# A minibinder against a Kordiimonas gamma-glutamylcyclotransferase family protein

The target is a gamma-glutamylcyclotransferase family protein from Kordiimonas.

Target sequence: MPSYIWIQAIMVERKIQVFFYGALMSSDVMQSLGIKRRAFAPAQISGYELIIGSSATLVDSGDGIVYGILANLTHTELKQVYESHTSSVGLAGYVPEPVLVQTRGGKVVASLTYIMPEVENAAPRPGYVEKILEAAKSYGFPAWYRTHIQRFLPQSEERVA

Starting binder sequence: DDDDDDDDDDEETLLELIEALRYLLERAREEKNDDPEAYEYTKRQIKKILRMLAAFIWRNYIR

Here is the predicted structure of the unmutated complex.
């Protein structure tokens, strides 16, 4: 009896649902943080708006919609993502917030998302917005949403320096 | 009213909420001495998830 229970506990990992809306939607970014590649479900939340300063975050918005992915991660995987200080795409300084996420099939999933409470007014690193935009295209997010992301790209400028 | 297949979806949602709460509690414990501003923020999120749990229980027991 006890060994049977132990075997079952070893085979079942505890996981938590997390909604990602930034660079972590990129499978390459996830993999760079040690998360094995796997399929993630496209999803959305209401009542927020995406903004991108030095990094992506969410702000409250009455009618806003944010598109992203649901990732079912272990607490160890979350620590790898959250505590990575060697990657510009990690979540250092982000705080978890509970949200209700809606999948394309209409299922509502209770999840965490990660918010930067005070966004710096600095430009993001080169390539950062492009990674988010490419992920949004890959997951088939609506054209208006991809246009919203594009507004955060650096303007094209002549080479000065 | 109906006692059909709703139990599987409700149980899954309850487990999701409990796991999120467990994570927030552990995070608050780690932040308490190391990052007071993050600790206060995480406490507000714990209150938020407790309200989500209460609303879930209310809908499933009263309706």
């Amino acid at each position: 009896m006890p060994s049977y229970i132990w075997i079952q506990a070893i085979m079942v990992e505890r996981k938590i649902q997390v909604f990602f809306y930034g660079a972590l939607m990129s499978s390459d970014v996830m993999q760079s943080l040690g998360i094995k590649r796997r399929a993630f479900a496209p999803a959305q939340i209401s009542g927020y708006e995406l903004i991108i300063g030095s990094s992506a975050t969410l702000v409250d918005s009455g009618d806003g919609i944010v598109y992203g992915i649901l990732a079912n991660l272990t607490h160890t995987e979350l620590k790898q993502v959250y505590e990575s200080h060697t990657s510009s795409v990690g979540l250092a300084g982000y705080v978890p917030e509970p949200v209700l996420v809606q999948t394309r099939g209409g299922k509502v999933v209770a999840s965490l998302t990660y918010i930067m409470p005070e966004v710096e007014n600095a430009a993001p690193r080169p390539g950062y917005v492009e990674k988010i935009l490419e992920a949004a295209k890959s997951y088939g997010f609506p054209a208006w949403y991809r246009t919203h992301i594009q507004r955060f790209l650096p303007q094209s400028e002549e080479r000065v320096a | 009213d109906d006692d059909d297949d709703d139990d599987d979806d409700d149980e899954e949602t309850l487990l999701e909420l409990i796991e999120a709460l467990r994570y927030l509690l552990e995070r608050a414990r780690e932040e308490k001495n190391d990052d007071p501003e993050a600790y206060e923020y995480t406490k507000r999120q714990i209150k938020k998830i407790l309200r989500m749990l209460a609303a879930f229980i209310w809908r499933n027991y009263i309706r």

All structures here are predicted, and every effect on binding is computed from them rather than measured.

## The surface around target Pro96

Round 1 takes the starting design as the baseline. With p.Leu24Phe + p.Tyr41Phe, binding is expected to decrease. In the baseline, binder Leu24 on helix 1 rests against target Pro96 and Leu112, while binder Tyr41 on helix 2 hydrogen-bonds to target Glu97. The pair enlarges one side chain and strips the hydroxyl from the other, but the variant cannot be placed reliably on the target, so the cause is unresolved.

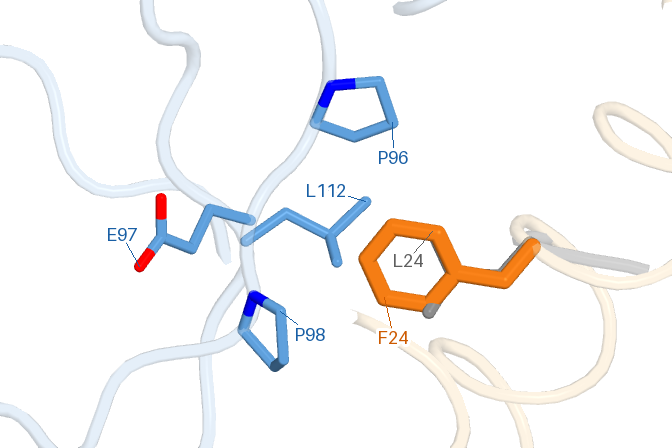
The p.Leu24Phe replacement, with the old side chain in gray, the new one in orange, and target Pro96, Glu97, Pro98 and Leu112 in blue. In every panel, a dashed line is a polar contact in that particular model; the discussion ignores those that don't recur across predictions.

For p.Glu12Tyr + p.Gln45Leu in round 2, the predicted strength of binding shrinks. Binder Glu12 on helix 1 forms a salt bridge with target Lys107, which tyrosine cannot reproduce, and binder Gln45 on helix 2 lies against target Glu97 and Pro98. Without a dependable model of the new complex, neither replacement can be singled out.

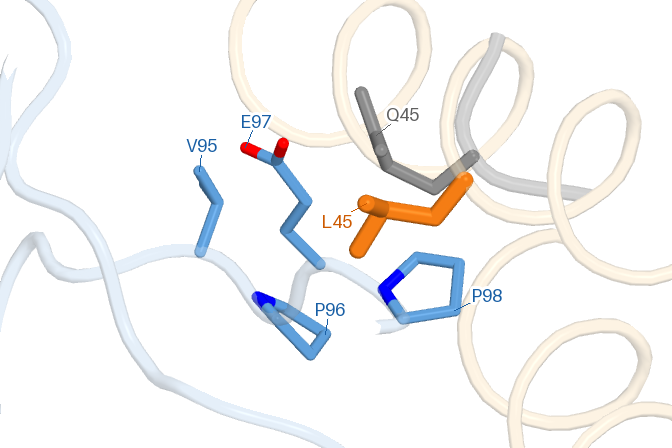
The p.Gln45Leu replacement, laid onto the earlier design's pose, beside target Val95, Pro96, Glu97 and Pro98.

Round 3 computes tighter binding for p.Leu24Phe alone. The ring keeps leucine's contacts with target Pro96 and Leu112 and extends to Glu97 and Pro98, probably helping because an aromatic face suits proline rings. Elsewhere, binder Thr13 gains a hydrogen bond to the backbone of target Val108, while binder Arg27 leaves target Tyr82. The loss in round 1 therefore seems to involve p.Tyr41Phe, at least in that setting. This variant becomes the baseline.

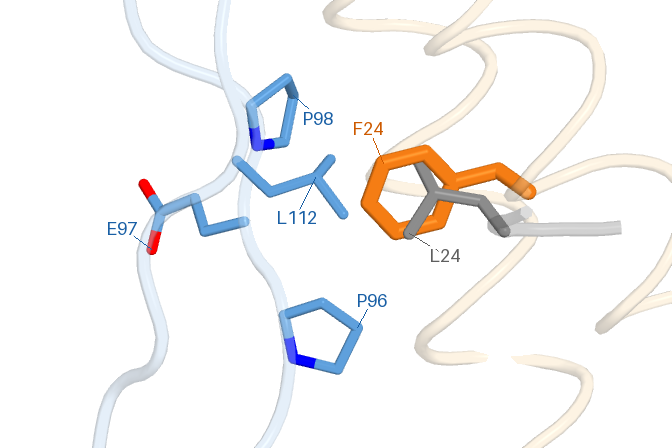
The p.Leu24Phe replacement with target Pro96, Glu97, Pro98 and Leu112.

Round 4 puts p.Arg27Gly + p.Tyr41Ile on the binder; predicted affinity falls far below the baseline. Before the change, binder Arg27 touches target Pro96, and binder Tyr41 meets target Val95 and hydrogen-bonds to the Pro96 backbone. Glycine removes a side chain and may loosen helix 1, while isoleucine offers neither ring nor hydroxyl. Either could matter, since no trustworthy bound arrangement emerges.

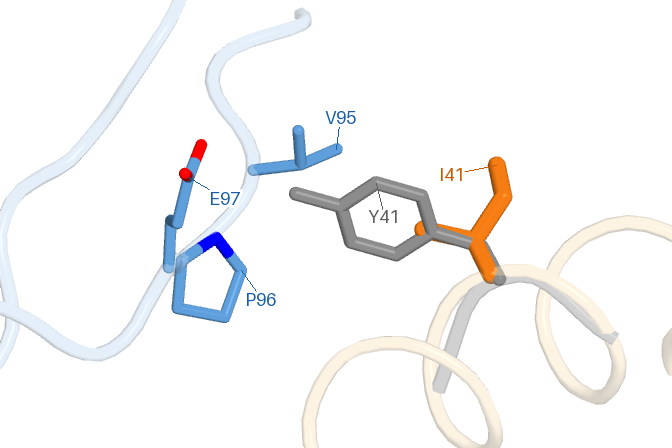
The p.Tyr41Ile replacement, superimposed on the earlier design's pose, near target Val95, Pro96 and Glu97.

Once p.Glu26Ser + p.Tyr41Trp is introduced in round 5, binding is expected to decrease sharply. Binder Glu26 only grazes target His75, though serine could weaken helix 1, and tryptophan may be too bulky beside target Val95. The variant's position on the target is uncertain, leaving both ideas untested.

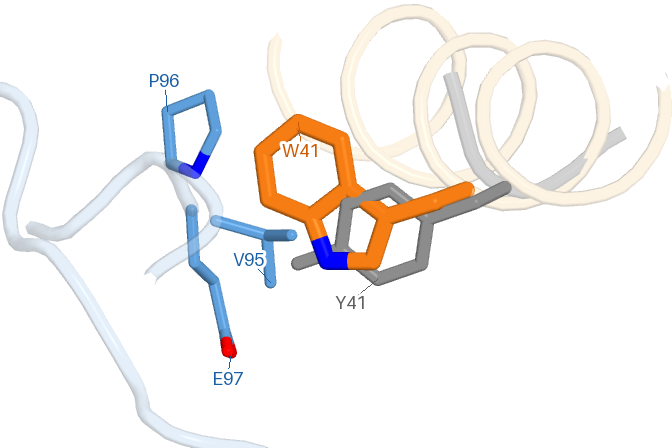
The p.Tyr41Trp replacement, laid onto the earlier design's pose, with target Val95, Pro96 and Glu97.

## The nonpolar patch around target Ile16 and Leu112

For p.Glu16Gln + p.Tyr23Phe in round 6, the predicted strength of binding grows greatly. Both residues lie on helix 1. Binder Gln16 keeps glutamate's contacts, including the hydrogen bond to the backbone of target Ala110. Binder Phe23 gives up a hydrogen bond to target Tyr114 but stays against target Ile16, His75, Leu78, Pro96 and Leu112, and binder Asp9 gains a salt bridge to target Lys107. Shedding a charge and a hydroxyl may make this face cheaper to bury, although their contributions cannot be separated. Both replacements enter the baseline.

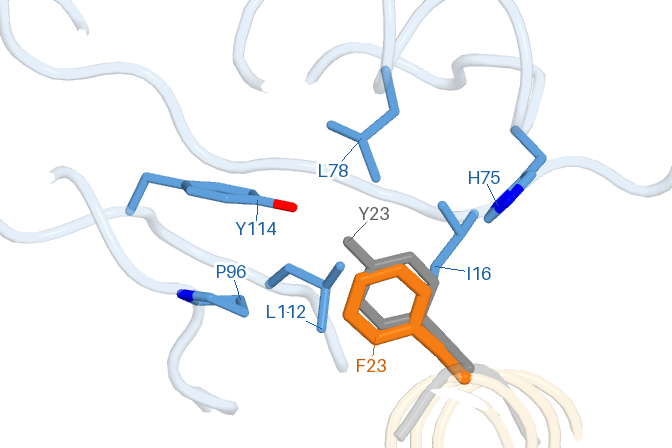
The p.Tyr23Phe replacement among target Ile16, His75, Leu78, Pro96, Leu112 and Tyr114.

The computed result for p.Ala20Val + p.Ile49Thr in round 7 is tighter binding. Binder Ala20 hardly reaches target Ile16 and Leu112, whereas valine settles against target Ile16, Pro98 and Ser111. On helix 2, binder Thr49 retains only a trace of isoleucine's contact with target Pro98. Valine plausibly fills spare room as threonine yields some, but neither is tested alone. The pair is carried forward.

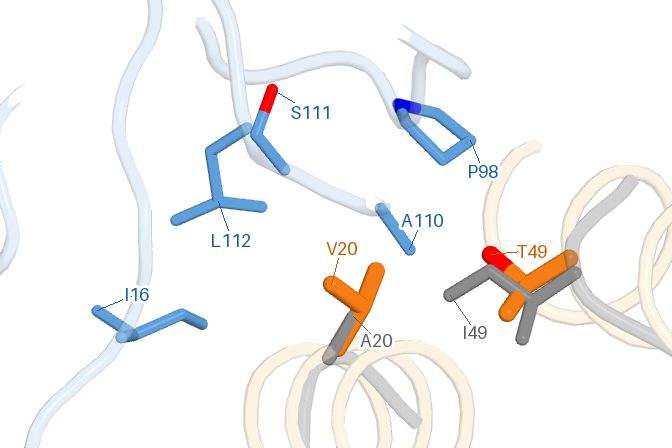
The p.Ala20Val + p.Ile49Thr replacements with target Ile16, Pro98, Ala110, Ser111 and Leu112.

## Along the target strands bearing Pro98 and Ala110

Round 8 places p.Tyr41His + p.Gln45Met on the binder; modelled affinity roughly matches the baseline. Binder His41 stays on target Val95 without the hydrogen bond to the Pro96 backbone, and binder Met45 touches target Glu97 as well as Pro98. These exchanges appear to matter little, and neither is kept.

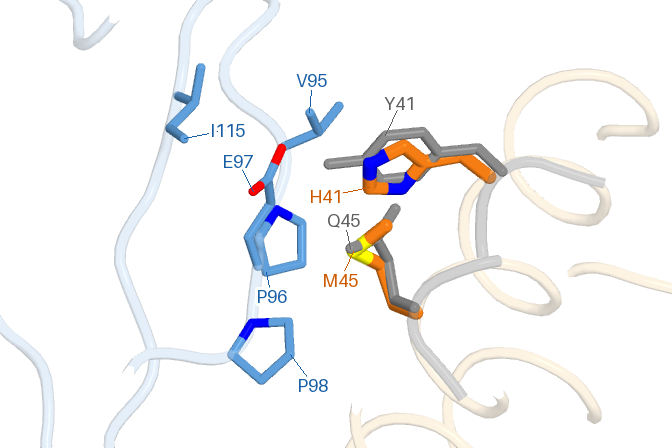
The p.Tyr41His + p.Gln45Met replacements beside target Val95, Pro96, Glu97, Pro98 and Ile115.

With p.Leu17Glu + p.Arg22Lys in round 9, binding is expected to drop steeply. Binder Glu17 still meets target Ala110, but brings a carboxylate where leucine offers hydrocarbon, and neighbouring binder Gln16 loses its hydrogen bond to that residue's backbone. Binder Lys22, like arginine, holds a positive charge near target Arg14. Partial burial of the new negative charge is the likelier cause, though the pair does not isolate it.

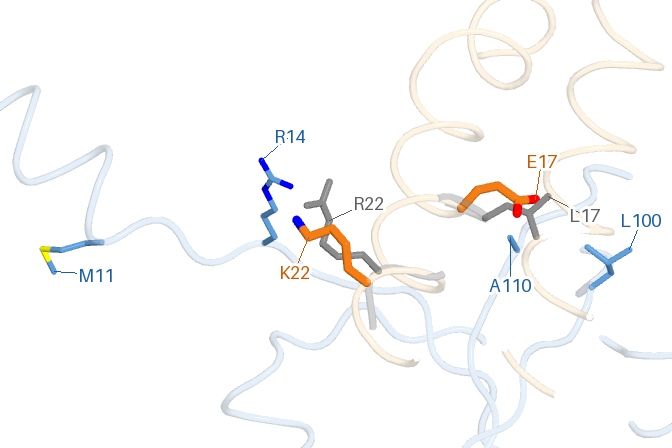
The p.Leu17Glu + p.Arg22Lys replacements with target Met11, Arg14, Leu100 and Ala110.

For p.Asp9Asn + p.Tyr41His in round 10, the predicted strength of binding stays about the same. Binder Asn9 touches target Lys107 but no longer forms a salt bridge. Binder His41 lies against target Val95 and Glu97, this time keeping the hydrogen bond to the Pro96 backbone, so the smaller ring seems an adequate substitute. The baseline stands.

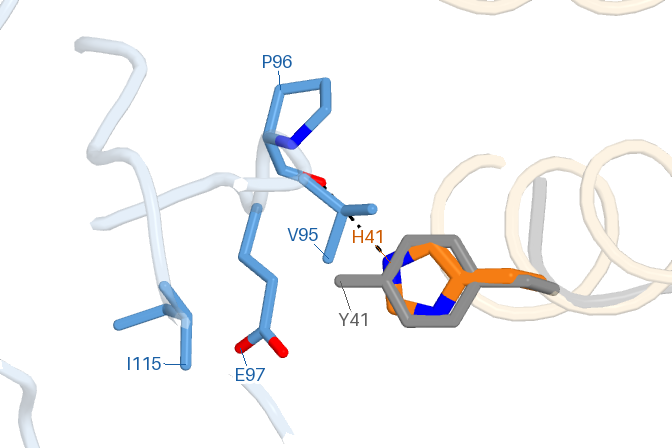
The p.Tyr41His replacement near target Val95, Pro96, Glu97 and Ile115.

Round 11 computes essentially unaltered binding for p.Tyr41Phe + p.Met52Leu. On helix 2, binder Leu52 covers target Pro98, Val99 and Leu100 as methionine does. Binder Phe41 stays on target Val95 and loses the hydrogen bond to the Pro96 backbone, which binder Gln45 now makes. In contrast to round 1, the hydroxyl seems dispensable here, perhaps because the rest of the interface has improved. Neither replacement is adopted.

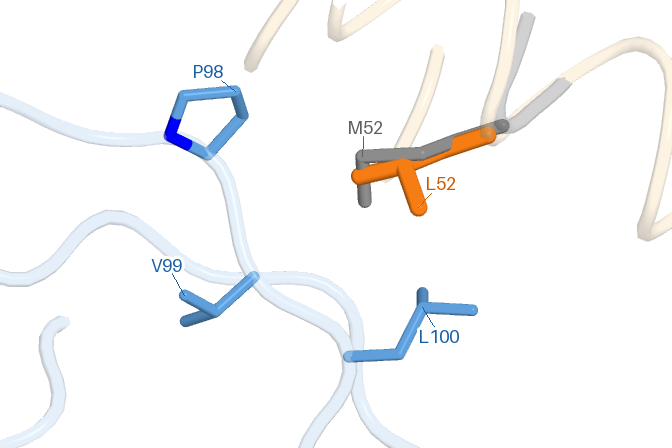
The p.Met52Leu replacement with target Pro98, Val99 and Leu100.

Round 12 brings p.Glu12Arg + p.Lys48Leu to the binder; predicted affinity is greatly decreased. In the baseline, binder Lys48 forms a salt bridge with target Glu97 and a hydrogen bond with target Tyr48, and leucine can make neither. Binder Arg12 would also set a positive charge near target Lys107. Both are plausible penalties, but the complex is too uncertain to distinguish them.

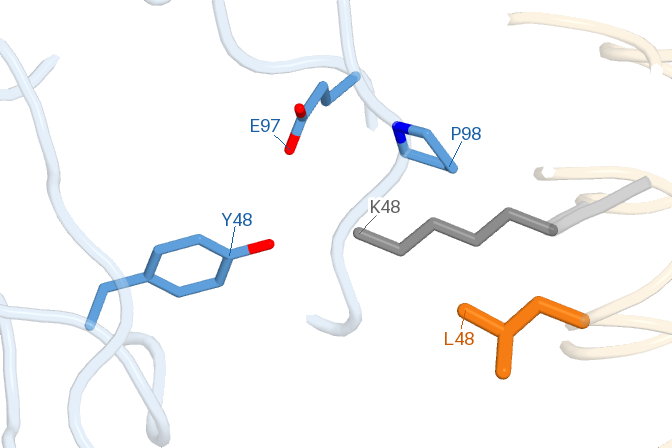
The p.Lys48Leu replacement beside target Tyr48, Glu97 and Pro98.

Once p.Thr13Tyr + p.Glu19Tyr is made in round 13, binding is expected to decrease. Binder Tyr13 spreads over target Leu100, Val108, Val109 and Ala110 but forfeits threonine's hydrogen bond to the Val108 backbone. Binder position 19 stays peripheral, and binder Val20 parts from target Pro98. The broader contact apparently fails to repay what is lost.

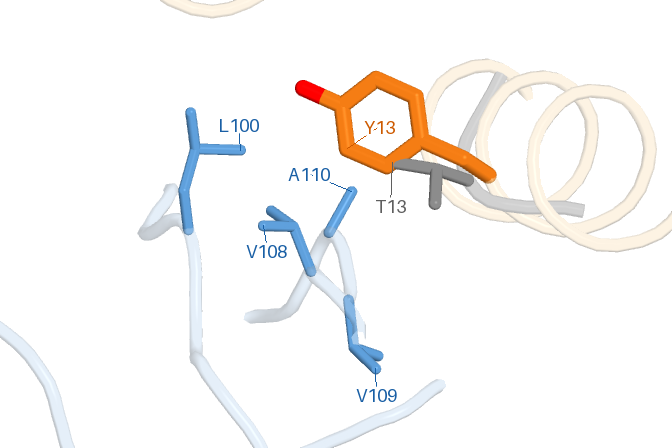
The p.Thr13Tyr replacement with target Leu100, Val108, Val109 and Ala110.

For p.Asp9Asn alone in round 14, the modelled strength of binding persists, and the baseline is unchanged. The salt bridge to target Lys107 disappears again, while binder Glu26 gains one with target Arg14. Together with round 10, this suggests that the charge at binder position 9 adds little, as is common for ion pairs exposed to water.

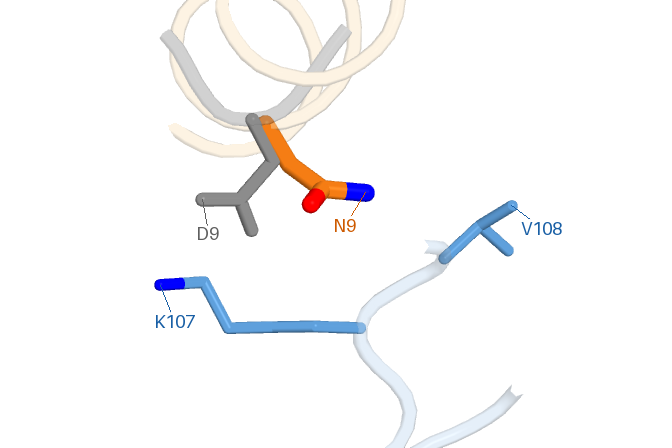
The p.Asp9Asn replacement next to target Lys107 and Val108.

The computed result for p.Thr49Trp in round 15 is much weaker binding. Where binder Thr49 merely brushes target Pro98, tryptophan reaches Pro98, Val99, Leu100 and Ala110. However, binder Lys48 and Met52 both lose contact with target Pro98. The large indole probably acts as a wedge, making its own contacts at its neighbours' expense.

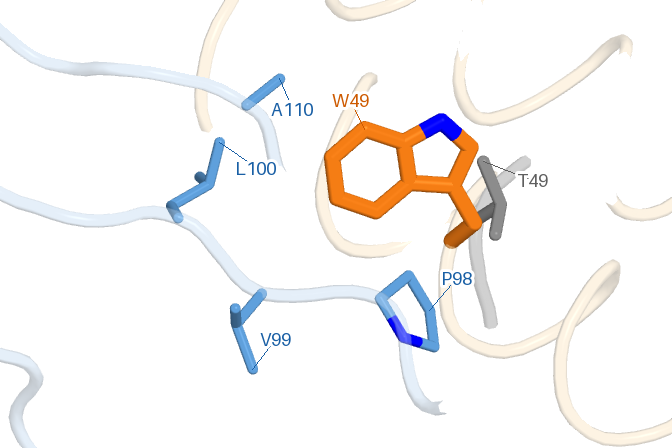
The p.Thr49Trp replacement with target Pro98, Val99, Leu100 and Ala110.

Round 16 puts p.Gln45Met alone on the binder; predicted affinity is about level with the baseline. As in round 8, methionine adds contact with target Glu97 while staying on Pro98. The amide seems unnecessary and the extra packing unrewarded, so glutamine remains.

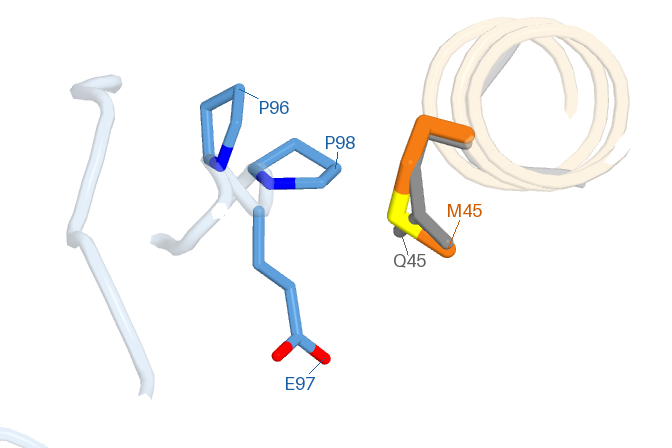
The p.Gln45Met replacement beside target Pro96, Glu97 and Pro98.

With p.Tyr41His alone in round 17, binding is expected to stay roughly level, and tyrosine is retained. Histidine keeps the contact with target Val95 but lacks the hydrogen bond to the Pro96 backbone. On this baseline, a moderately sized ring appears sufficient at binder position 41.

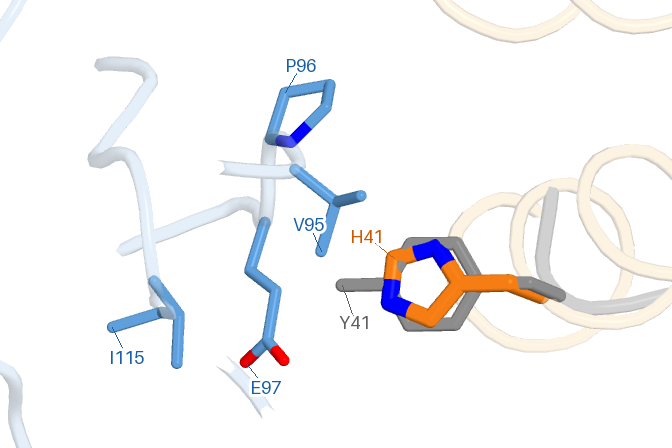
The p.Tyr41His replacement with target Val95, Pro96, Glu97 and Ile115.

## The aromatic pair on binder helix 1

For p.Gln16His + p.Phe24Tyr in round 18, the predicted strength of binding shrinks. Binder His16 loses glutamine's hydrogen bond to the backbone of target Ala110. Binder Tyr24 gains hydrogen bonds to the backbone of target Pro96 and Glu97, yet binder Val20 separates from target Ile16 and Pro98. Accommodating the hydroxyl may disturb nearby packing, although histidine could also explain the decline.

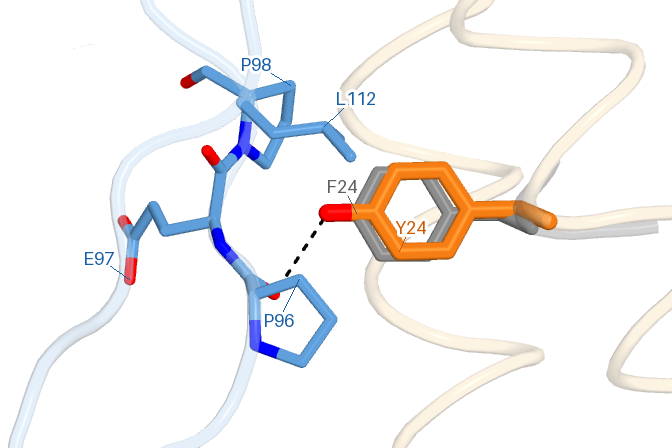
The p.Phe24Tyr replacement among target Pro96, Glu97, Pro98 and Leu112.

Round 19 computes weaker binding for p.Phe23Met + p.Phe24Tyr. Binder Met23 touches target His75, Pro96 and Leu112 but loses the ring's contacts with target Ile16 and Leu78. Binder Tyr24 repeats its backbone hydrogen bonds, and binder Val20 again leaves target Pro98. The recurrence casts suspicion on the hydroxyl, though p.Phe24Tyr is never tried alone.

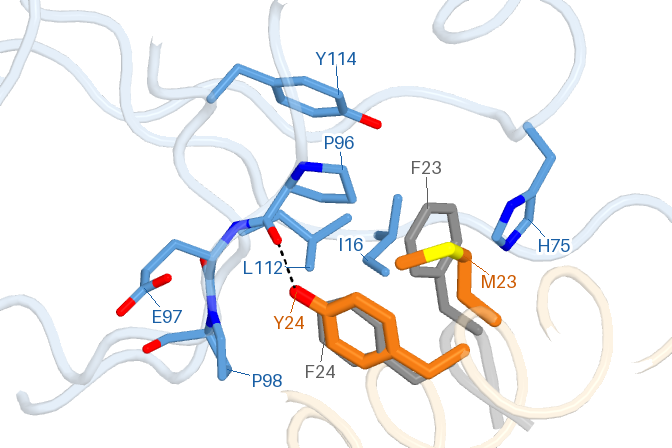
The p.Phe23Met + p.Phe24Tyr replacements with target Ile16, His75, Pro96, Glu97, Pro98, Leu112 and Tyr114.

## The interface as a whole

The best design overall is the baseline from round 7, carrying p.Glu16Gln + p.Ala20Val + p.Tyr23Phe + p.Leu24Phe + p.Ile49Thr. Its interface is modelled with confidence, and it is predicted to bind far better than the starting design.

Final binder sequence: DDDDDDDDDDEETLLQLIEVLRFFLERAREEKNDDPEAYEYTKRQIKKTLRMLAAFIWRNYIR

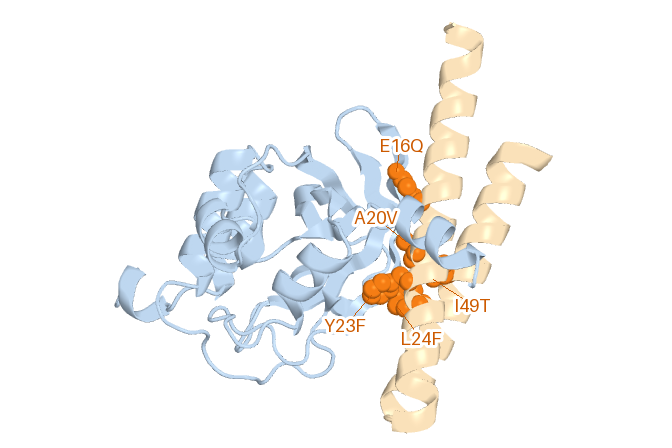
The whole final complex, with the target in pale blue, the binder in pale orange, and side chains that differ from the start as orange spheres.

The predictions favor a closely fitted nonpolar centre on helix 1, where binder Val20, Phe23 and Phe24 together cover target Ile16, Leu78, Pro96, Pro98 and Leu112. Only Phe24 shows its benefit in isolation; the other retained replacements arrive in pairs. Beside this centre, the favored design has neutral polar side chains, binder Thr13 and Gln16, hydrogen-bonded to the backbone of target Val108 and Ala110, with nonpolar binder Leu17 alongside.

On binder helix 2, the predictions favor keeping Lys48 opposite target Glu97 and Tyr48, a compact residue at position 49, and a medium-sized ring at position 41 against target Val95. The final design tolerates histidine at 41, methionine at 45 or asparagine at 9, as well as phenylalanine at 41 paired with leucine at 52, all without predicted gain.

The clearest thing to avoid in the binder is tryptophan at 49. Paired replacements also warn, less directly, against a negative charge at 17, tyrosine at 13 or 24, isoleucine or tryptophan at 41, and giving up Phe23, Arg27 or Lys48. On this surface, added contacts and hydrogen bonds tend not to improve predicted binding when neighbouring side chains lose their fit against target Pro98.